# Designing a nanobody against a bacterial cysteine methyltransferase

Target cysteine methyltransferase: MSFFKEVYRVVKKIPKGKVLSYGQVAAMLGNPRAARQVGWALNGLQKSEKGMTETPWWRVVNKVGYLSIRGDDPTVKFLQRELLEKEGIKVSEEMVVDMDVYGWRQ

Starting nanobody, numbered sequentially along the chain: QVQLQESGGGLVQAGGSLRLSCAGSGRLSSFDNLAWFRQAPGKEREFVSSIHGGFDVSVYRDSVKGRFTIARDNAANAVYLQMNSLKPEDTAVYYCAANNLFSGEFYWGQGTQVTVSS

Here is the predicted structure of the unmutated complex.
């Protein structure tokens, strides 16, 4: 299974209302230094609308809880916030999620 | 590609309403995202609202939430921005935009001026 497909498999396990950091996803794959590559895999979902809606990329944040999905699309962080808020996750005005409250402890 | 044309701007008193429309030369339904941005003189262009077809959600910048409503009408090949309870700080040129999610390649309209007087 490719690294990207392994990332999607782990991300699909994140429960509604919980988040992981990119580094936590990488660590679950046995490669804790691959946080950047996790970000690349999630950006790769743009190749398919089905992948974009069925893989909960919005539940992945950086290690301090900031909504940091990379890309040149300025709308993405507002979409991510809306999707998280619909799951009952509070997002600050600075676009930060409280990782102590919402971090998934698997 | 697609060309976008905004309409419905104008001068309105604070507390008033305007409805902006955006028509496309091609099918707007072919884009994941349709959005409105605005730019006041001397300021950076800023996000106002977007509608994301794949997620069936609409999103808003905080300062307009509850006052502005974005709507897509696929039969009319248009997107709208209903702006209620307008404030002088809403004064700007409003731009319609289209893209596919995560892409920075936006197709932009020419803009329509909205001026809110106190």
């Amino acid at each position: 299974m490719s690294f990207f497909k392994e990332v999607y498999r782990v991300v699909k396990k994140i429960p509604k209302g919980k988040v992981l950091s990119y580094g936590q996803v990488a660590a679950m794959l046995g490669n804790p230094r691959a946080a950047r590559q996790v970000g690349w895999a999630l950006n790769g979902l743009q190749k398919s609308e089905k992948g974009m809606t069925e893989t909960p990329w919005w539940r992945v944040v950086n290690k301090v809880g900031y909504l940091s999905i990379r890309g040149d699309d300025p709308t993405v962080k507002f979409l991510q916030r809306e999707l998280l808020e619909k799951e009952g996750i509070k997002v600050s005005e600075e676009m930060v999620v409280d990782m102590d409250v919402y971090g998934w402890r698997q | 590609q697609v060309q976008l044309q905004e309409s419905g701007g104008g001068l309105v008193q604070a507390g008033g309403s305007l409805r902006l429309s955006c028509a496309g030369s091609g099918r707007l339904s072919s884009f994941d995202n349709l959005a409105w941005f605005r730019q006041a003189p001397g300021k950076e262009r800023e996000f106002v609202s977007s509608i994301h077809g794949g997620f069936d959600v609409s999103v808003y910048r905080d300062s307009v939430k509850g006052r502005f409503t974005i709507a897509r009408d696929n039969a009319a090949n248009a997107v709208y921005l209903q702006m209620n309870s307008l404030k002088p700080e809403d004064t700007a040129v409003y731009y319609c935009a289209a893209n596919n999610l995560f892409s920075g390649e936006f197709y932009w309209g020419q803009g329509t001026q909205v001026t809110v007087s106190s």

The structures and the effects of each replacement are computed, not measured.

## 1. F106W

The F106W variant looks like a wash in the prediction. In the binder's CDR3, Phe106 rests against target Asp73, Pro74 and Thr75, and the larger tryptophan keeps all but Pro74. Binder Ser50 gains contact with Thr75, while the hydrogen bonds to Asp73 from binder Asn99 and the Phe102 backbone disappear. The starting design remains the incumbent.

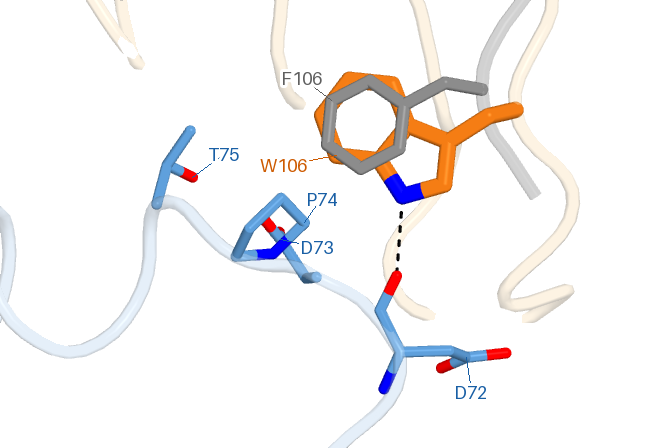
F106W beside target Asp72, Asp73, Pro74 and Thr75, with the old side chain gray, the new one orange and target residues blue. The close-ups each come from a single predicted structure, whose polar contacts are dashed; some don't hold up in repeat predictions, and the text doesn't count them.

## 2. G54S+F55Y

Bearing G54S+F55Y, the binder is predicted to bind with about the same strength, so neither replacement is kept. In CDR2, Phe55 sits among target Met52, Thr53, Trp57, Trp58, Leu79 and Leu83, a largely hydrophobic patch. Tyrosine preserves most of this packing and adds hydrogen bonds to Trp57 and the Met52 backbone, while Ser54 only grazes Thr53. The retained aromatic ring probably explains the tolerance.

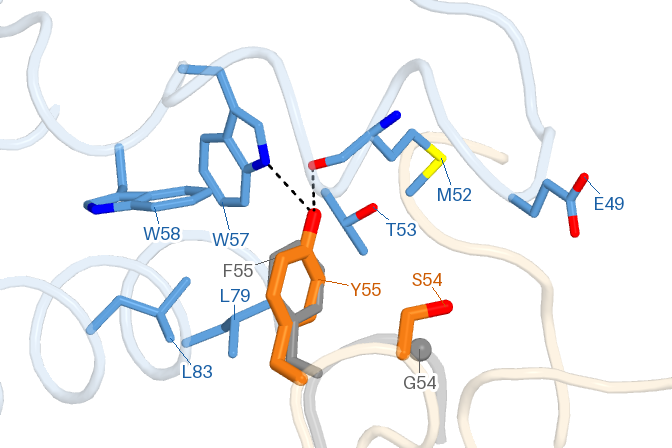
G54S+F55Y with target Glu49, Met52, Thr53, Trp57, Trp58, Leu79 and Leu83.

## 3. F55V+F102T

Relative to the incumbent, F55V+F102T is predicted to strongly disfavor complex formation. Val55 reaches only Met52 and Leu79 of the target patch. In CDR3, Phe102 lies against target Asn43, Gln46, Trp57, Ile69 and Val76, whereas threonine makes no lasting contact. Short, branched side chains apparently cannot fill the space of these rings, although the loss cannot be divided between them.

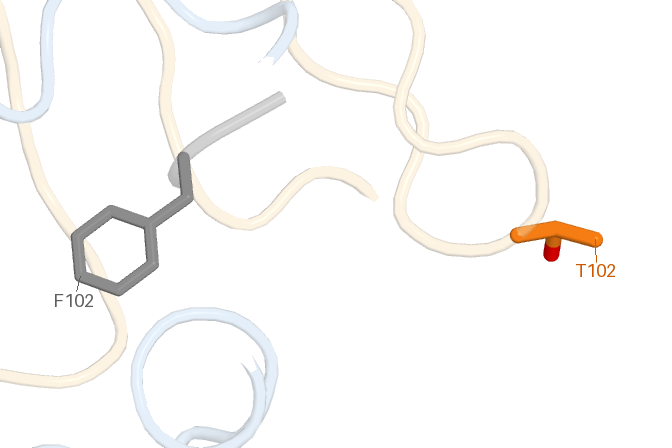
F102T, with the old binder superposed on the new pose and no target residue near enough to draw.

## 4. F55E

With F55E, predicted binding goes down. Glutamate merely brushes target Thr53 and abandons the rest of the patch, and binder Leu101 loses target Met52 and Leu79. This single replacement shows that position 55 matters in itself. A carboxylate is costly to strip of water, and probably makes a poor partner for tryptophans and leucines.

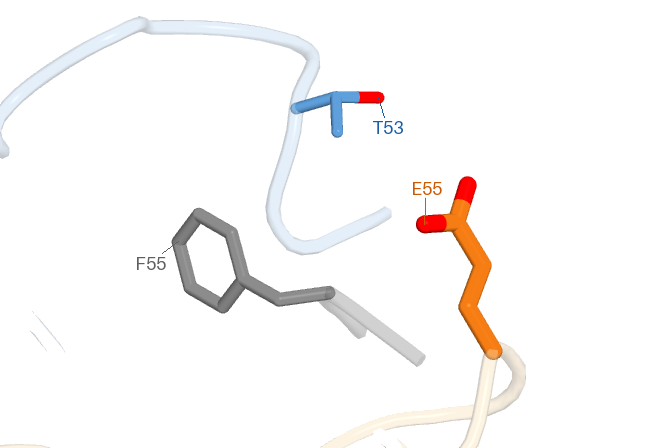
F55E near target Thr53, with the old binder superposed on the new pose.

## 5. N100F

The N100F variant looks no better or worse in the model and is not kept. Asparagine and phenylalanine at this CDR3 position both only skim target Asp73. A hydrophobic ring presumably adds little where it finds no surface to cover.

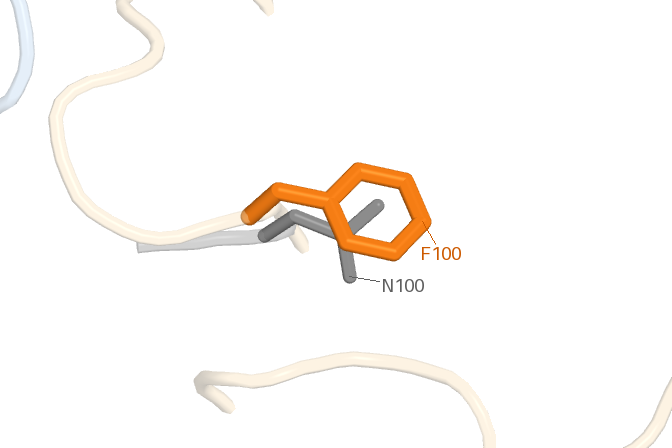
N100F, with no target residue near enough to draw.

## 6. G53K+F55N

Carrying G53K+F55N in CDR2, the binder is expected to bind less strongly. Lys53 comes close to target Glu49 but forms no salt bridge, and Asn55 retains only Leu83 from the patch. The backbone hydrogen bond to target Asp73 from binder Phe102 is lost, while one forms from Ser103 to target Gln46. Removal of the ring at 55 is the likeliest cause, though it is not isolated here.

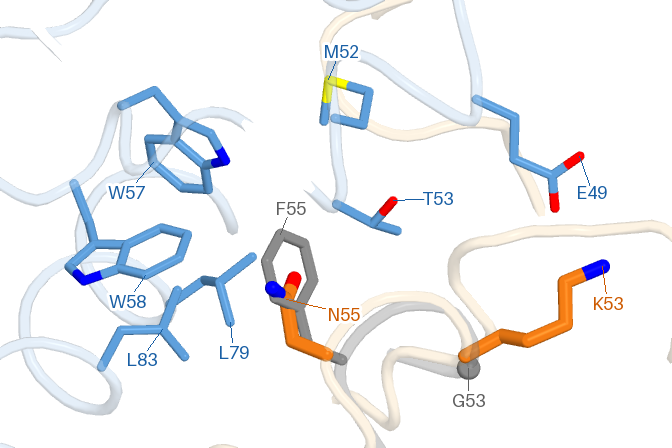
G53K+F55N with target Glu49, Met52, Thr53, Trp57, Trp58, Leu79 and Leu83.

## 7. H52Q

Compared with the incumbent, H52Q seems to leave predicted complex formation unaffected, and it is set aside. Glutamine at this CDR2 position leans on target Leu79, as histidine does. The hydrogen bonds to target Asp73 from binder Asn99 and Phe102 again vanish without evident cost, suggesting that they are not decisive.

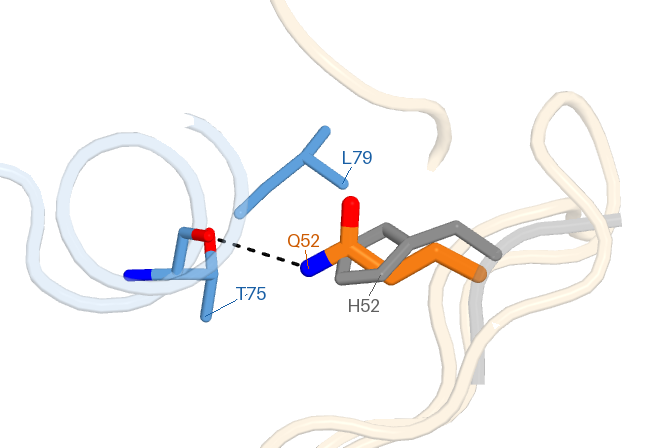
H52Q beside target Thr75 and Leu79.

## 8. H52F

With H52F, predicted binding goes up, and this variant becomes the incumbent. Phenylalanine keeps target Leu79 and also covers Thr75, one helical turn away, while binder Val57 gains contact with target Glu82. A nonpolar ring plausibly suits the leucine and the threonine methyl group better than the more polar histidine or glutamine.

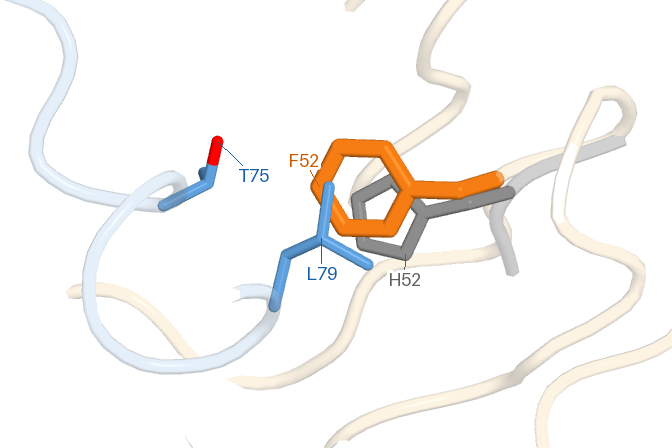
H52F beside target Thr75 and Leu79.

## 9. N33A+S50G

The N33A+S50G variant looks like a step backward in the prediction. In the incumbent, Asn33 of CDR1 hydrogen-bonds to target Thr75, and Ser50 of CDR2 lies at the edge of contact with the same residue. Neither alanine nor glycine engages the target. The lost hydrogen bond is a reasonable explanation, but glycine may also loosen the binder locally.

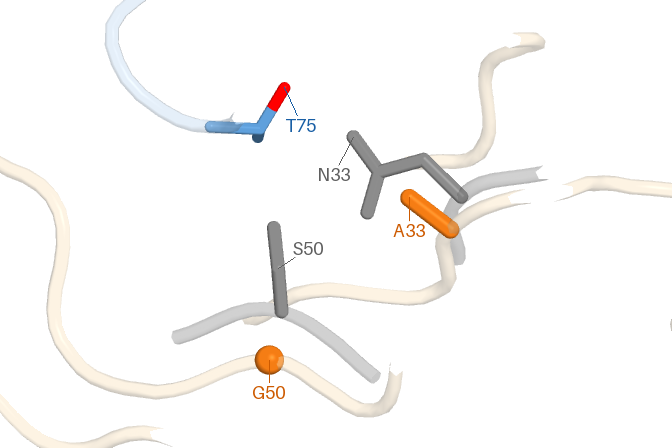
N33A+S50G near target Thr75.

## 10. D32G+L101F+G104S

Bearing D32G+L101F+G104S, the binder has weaker predicted affinity. In CDR3, Leu101 nestles against target Met52, Trp57 and Leu79; phenylalanine keeps Met52 but exchanges the others for Glu49. Ser104 meets target Asp72, and Gly32 in CDR1 gives up only marginal contacts. Trading hydrophobic partners for a charged one may account for the decline, although the replacements are not tested separately.

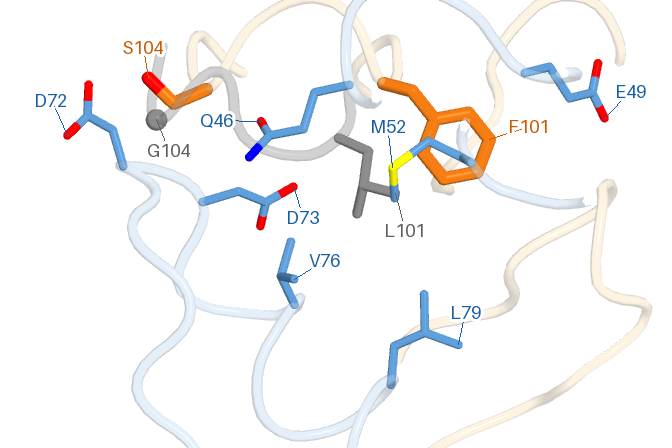
L101F+G104S with target Gln46, Glu49, Met52, Asp72, Asp73, Val76 and Leu79.

## 11. F106W

Against the incumbent that now carries Phe52, F106W appears to leave modelled complex formation unchanged and is not kept. Tryptophan again holds target Asp73 and Thr75 while releasing Pro74, and binder Phe102 gains target Ile69. Either aromatic side chain seems adequate here.

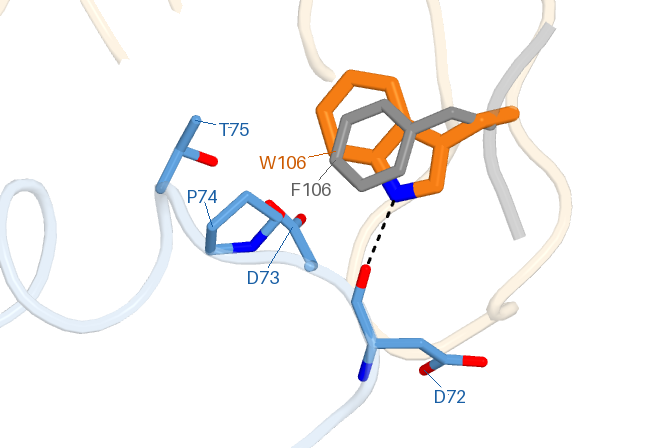
F106W beside target Asp72, Asp73, Pro74 and Thr75.

## 12. S50E+S103E

With S50E+S103E, predicted binding falls sharply. Glu50 presses against target Thr75 and hydrogen-bonds to the Leu79 backbone, and Glu103 in CDR3 makes a backbone hydrogen bond with target Arg70. However, binder Asn33 and Asn99 lose their hydrogen bonds to Thr75 and Asp73. Burying a charge against the helix, and adding negative charge near Asp73, may cost more than the new bonds return.

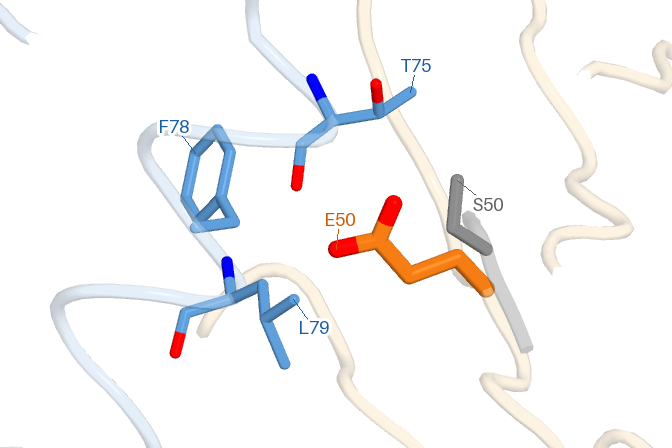
S50E with target Thr75, Phe78 and Leu79.

## 13. D32N+F52V+F106W

The D32N+F52V+F106W variant looks like a setback in the model. Val52 still meets target Leu79 but no longer spans to Thr75, and binder Leu101 loses Leu79. Trp106 now only grazes Asp73 and Thr75, and Asn32 makes no lasting contact. Since F106W alone is neutral, the smaller side chain at 52 is the leading suspect.

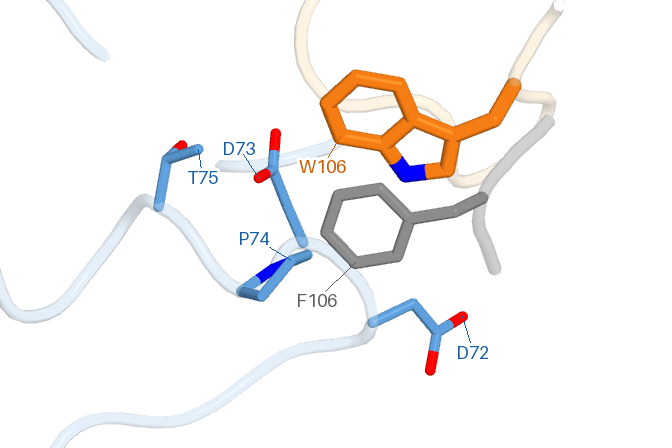
F106W near target Asp72, Asp73, Pro74 and Thr75.

## 14. F31Y+G54L

Carrying F31Y+G54L, the binder is predicted to bind more strongly and becomes the incumbent. Gly54 hardly reaches target Thr53, whereas leucine lies against Glu49, although neighboring Phe55 loses target Met52. Tyr31 in CDR1 makes no lasting contact, where phenylalanine brushed target Lys47. Leucine may help by covering more surface at the rim of the patch, but the gain belongs to the pair.

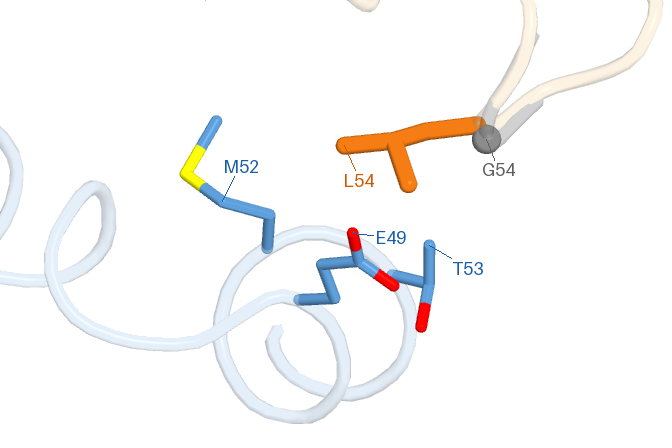
G54L with target Glu49, Met52 and Thr53.

## 15. F55T+F106L

Relative to the incumbent, F55T+F106L strongly disfavors complex formation in the prediction. Thr55 keeps only a glancing contact with target Leu79, leaving Thr53, Trp57, Trp58 and Leu83. Leu106 meets target Pro74 in place of Asp73 and Thr75. The result fits the apparent need for a ring at 55, though the loss of the ring at 106 may contribute.

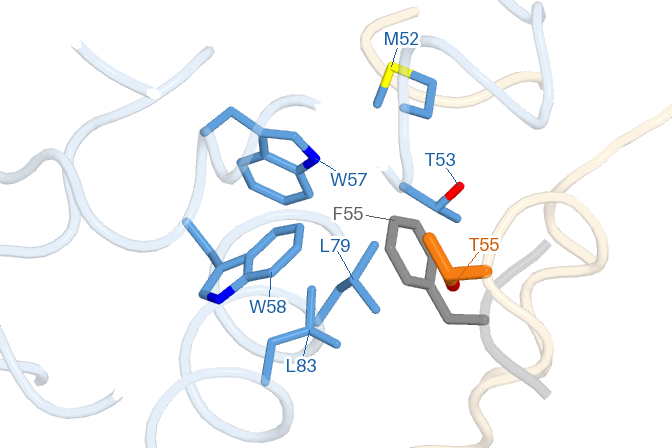
F55T with target Met52, Thr53, Trp57, Trp58, Leu79 and Leu83.

## 16. N33Y

With N33Y, predicted binding drops steeply. Tyrosine still hydrogen-bonds to target Thr75 and adds packing against it and Asp73. Elsewhere, binder Phe55 regains Met52, but Asn99 loses its bond to Asp73, Leu101 loses Met52 and framework Phe37 loses Pro74. The bulky ring probably displaces its neighbors, so more contact at one position need not mean a better interface.

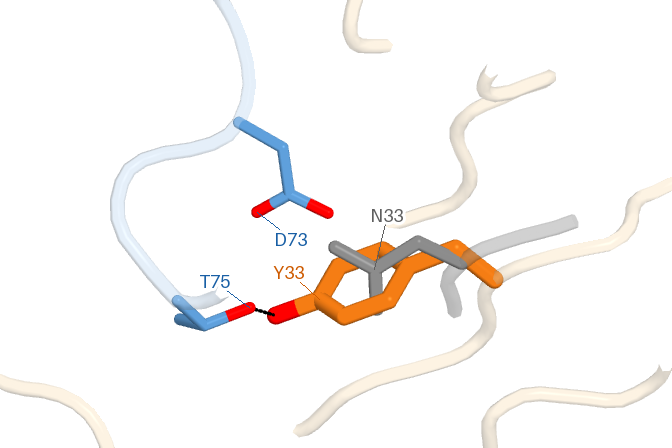
N33Y beside target Asp73 and Thr75.

## 17. N100R+E105Q+F106W

The N100R+E105Q+F106W variant looks like an improvement in the prediction and becomes the incumbent. Positions 100 and 105 of CDR3 have no lasting target contact before or after, and Trp106 meets the same Asp73 and Thr75 as phenylalanine. Binder Leu54 and Phe55 both gain target Met52. The contacts at the replaced positions do not explain the gain. A more positive CDR3 may suit the acidic Asp72 and Asp73 nearby, but this is conjecture.

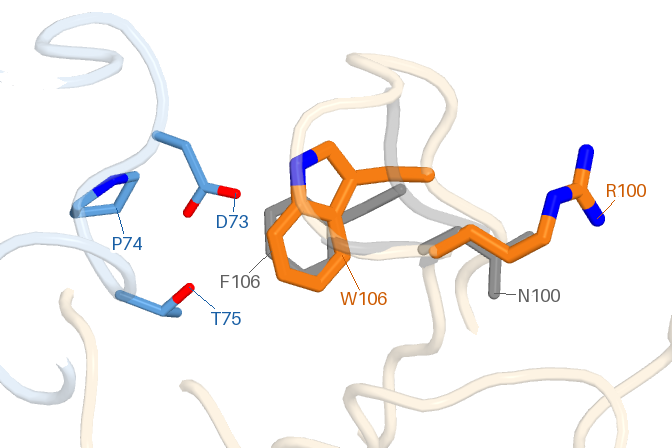
N100R+F106W with target Asp73, Pro74 and Thr75.

## 18. F52N+N99R+F102L

Bearing F52N+N99R+F102L, the binder is expected to bind less strongly, so the incumbent stands. Arg99 turns the hydrogen bond with target Asp73 into a salt bridge and also bonds to Thr75, but binder Asn33 loses its own bond to Thr75, and Asn52 keeps only Leu79. Leu102 retains target Gln46, Met52, Trp57 and Val76 and gains Leu79, yet gives up Asn43, Ile69, Arg70 and the backbone hydrogen bonds to Gln46 and Arg70. Whatever the salt bridge offers, it apparently does not repay the loss of both rings.

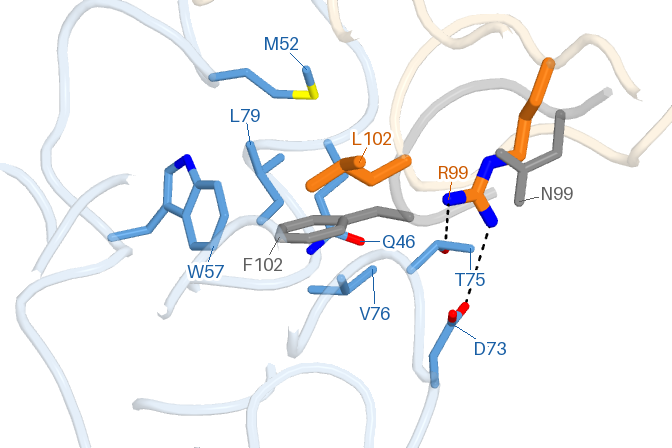
N99R+F102L with target Gln46, Met52, Trp57, Asp73, Thr75, Val76 and Leu79.

## The resulting design and what the target favors

The best design is variant 17, which carries F31Y+H52F+G54L+N100R+E105Q+F106W. Its predicted binding is far better than that of the starting nanobody, and its interface is modelled with confidence.

Final sequence: QVQLQESGGGLVQAGGSLRLSCAGSGRLSSYDNLAWFRQAPGKEREFVSSIFGLFDVSVYRDSVKGRFTIARDNAANAVYLQMNSLKPEDTAVYYCAANRLFSGQWYWGQGTQVTVSS

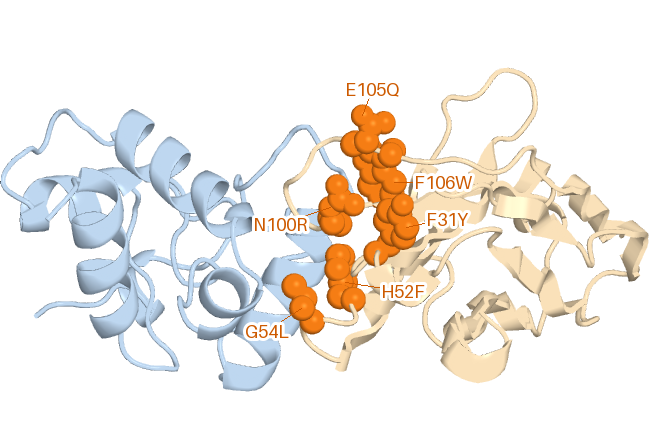
The whole final complex, with the target pale blue, the binder pale orange and side chains that differ from the start as orange spheres.

The predictions favor an interface built on aromatic side chains. Binder position 55 calls for phenylalanine, or possibly tyrosine, against the target patch around Trp57, Trp58, Leu79 and Leu83. Phenylalanine at 52 spans target Thr75 and Leu79, and is the only replacement that helps on its own. Phe102 reaches from target Asn43 and Gln46 to Ile69 and Val76, and appears important, although it is only replaced in combinations. Position 106 accepts phenylalanine or tryptophan.

Around these rings, the models favor leucine at binder positions 54 and 101, a compact asparagine at 33 to bond with target Thr75, and serine at 50. Binder Phe37, Phe47, Val57, Val59 and Asp62 are never varied, but they line the target from Pro74 to Glu82, with Asp62 forming a salt bridge to Arg81. A less acidic CDR3 may also help.

The predictions disfavor small or charged side chains at 55, bulk at 33, and glutamates introduced together at 50 and 103. Above all, they argue against giving up close hydrophobic packing, even where new hydrogen bonds or a salt bridge appear in exchange.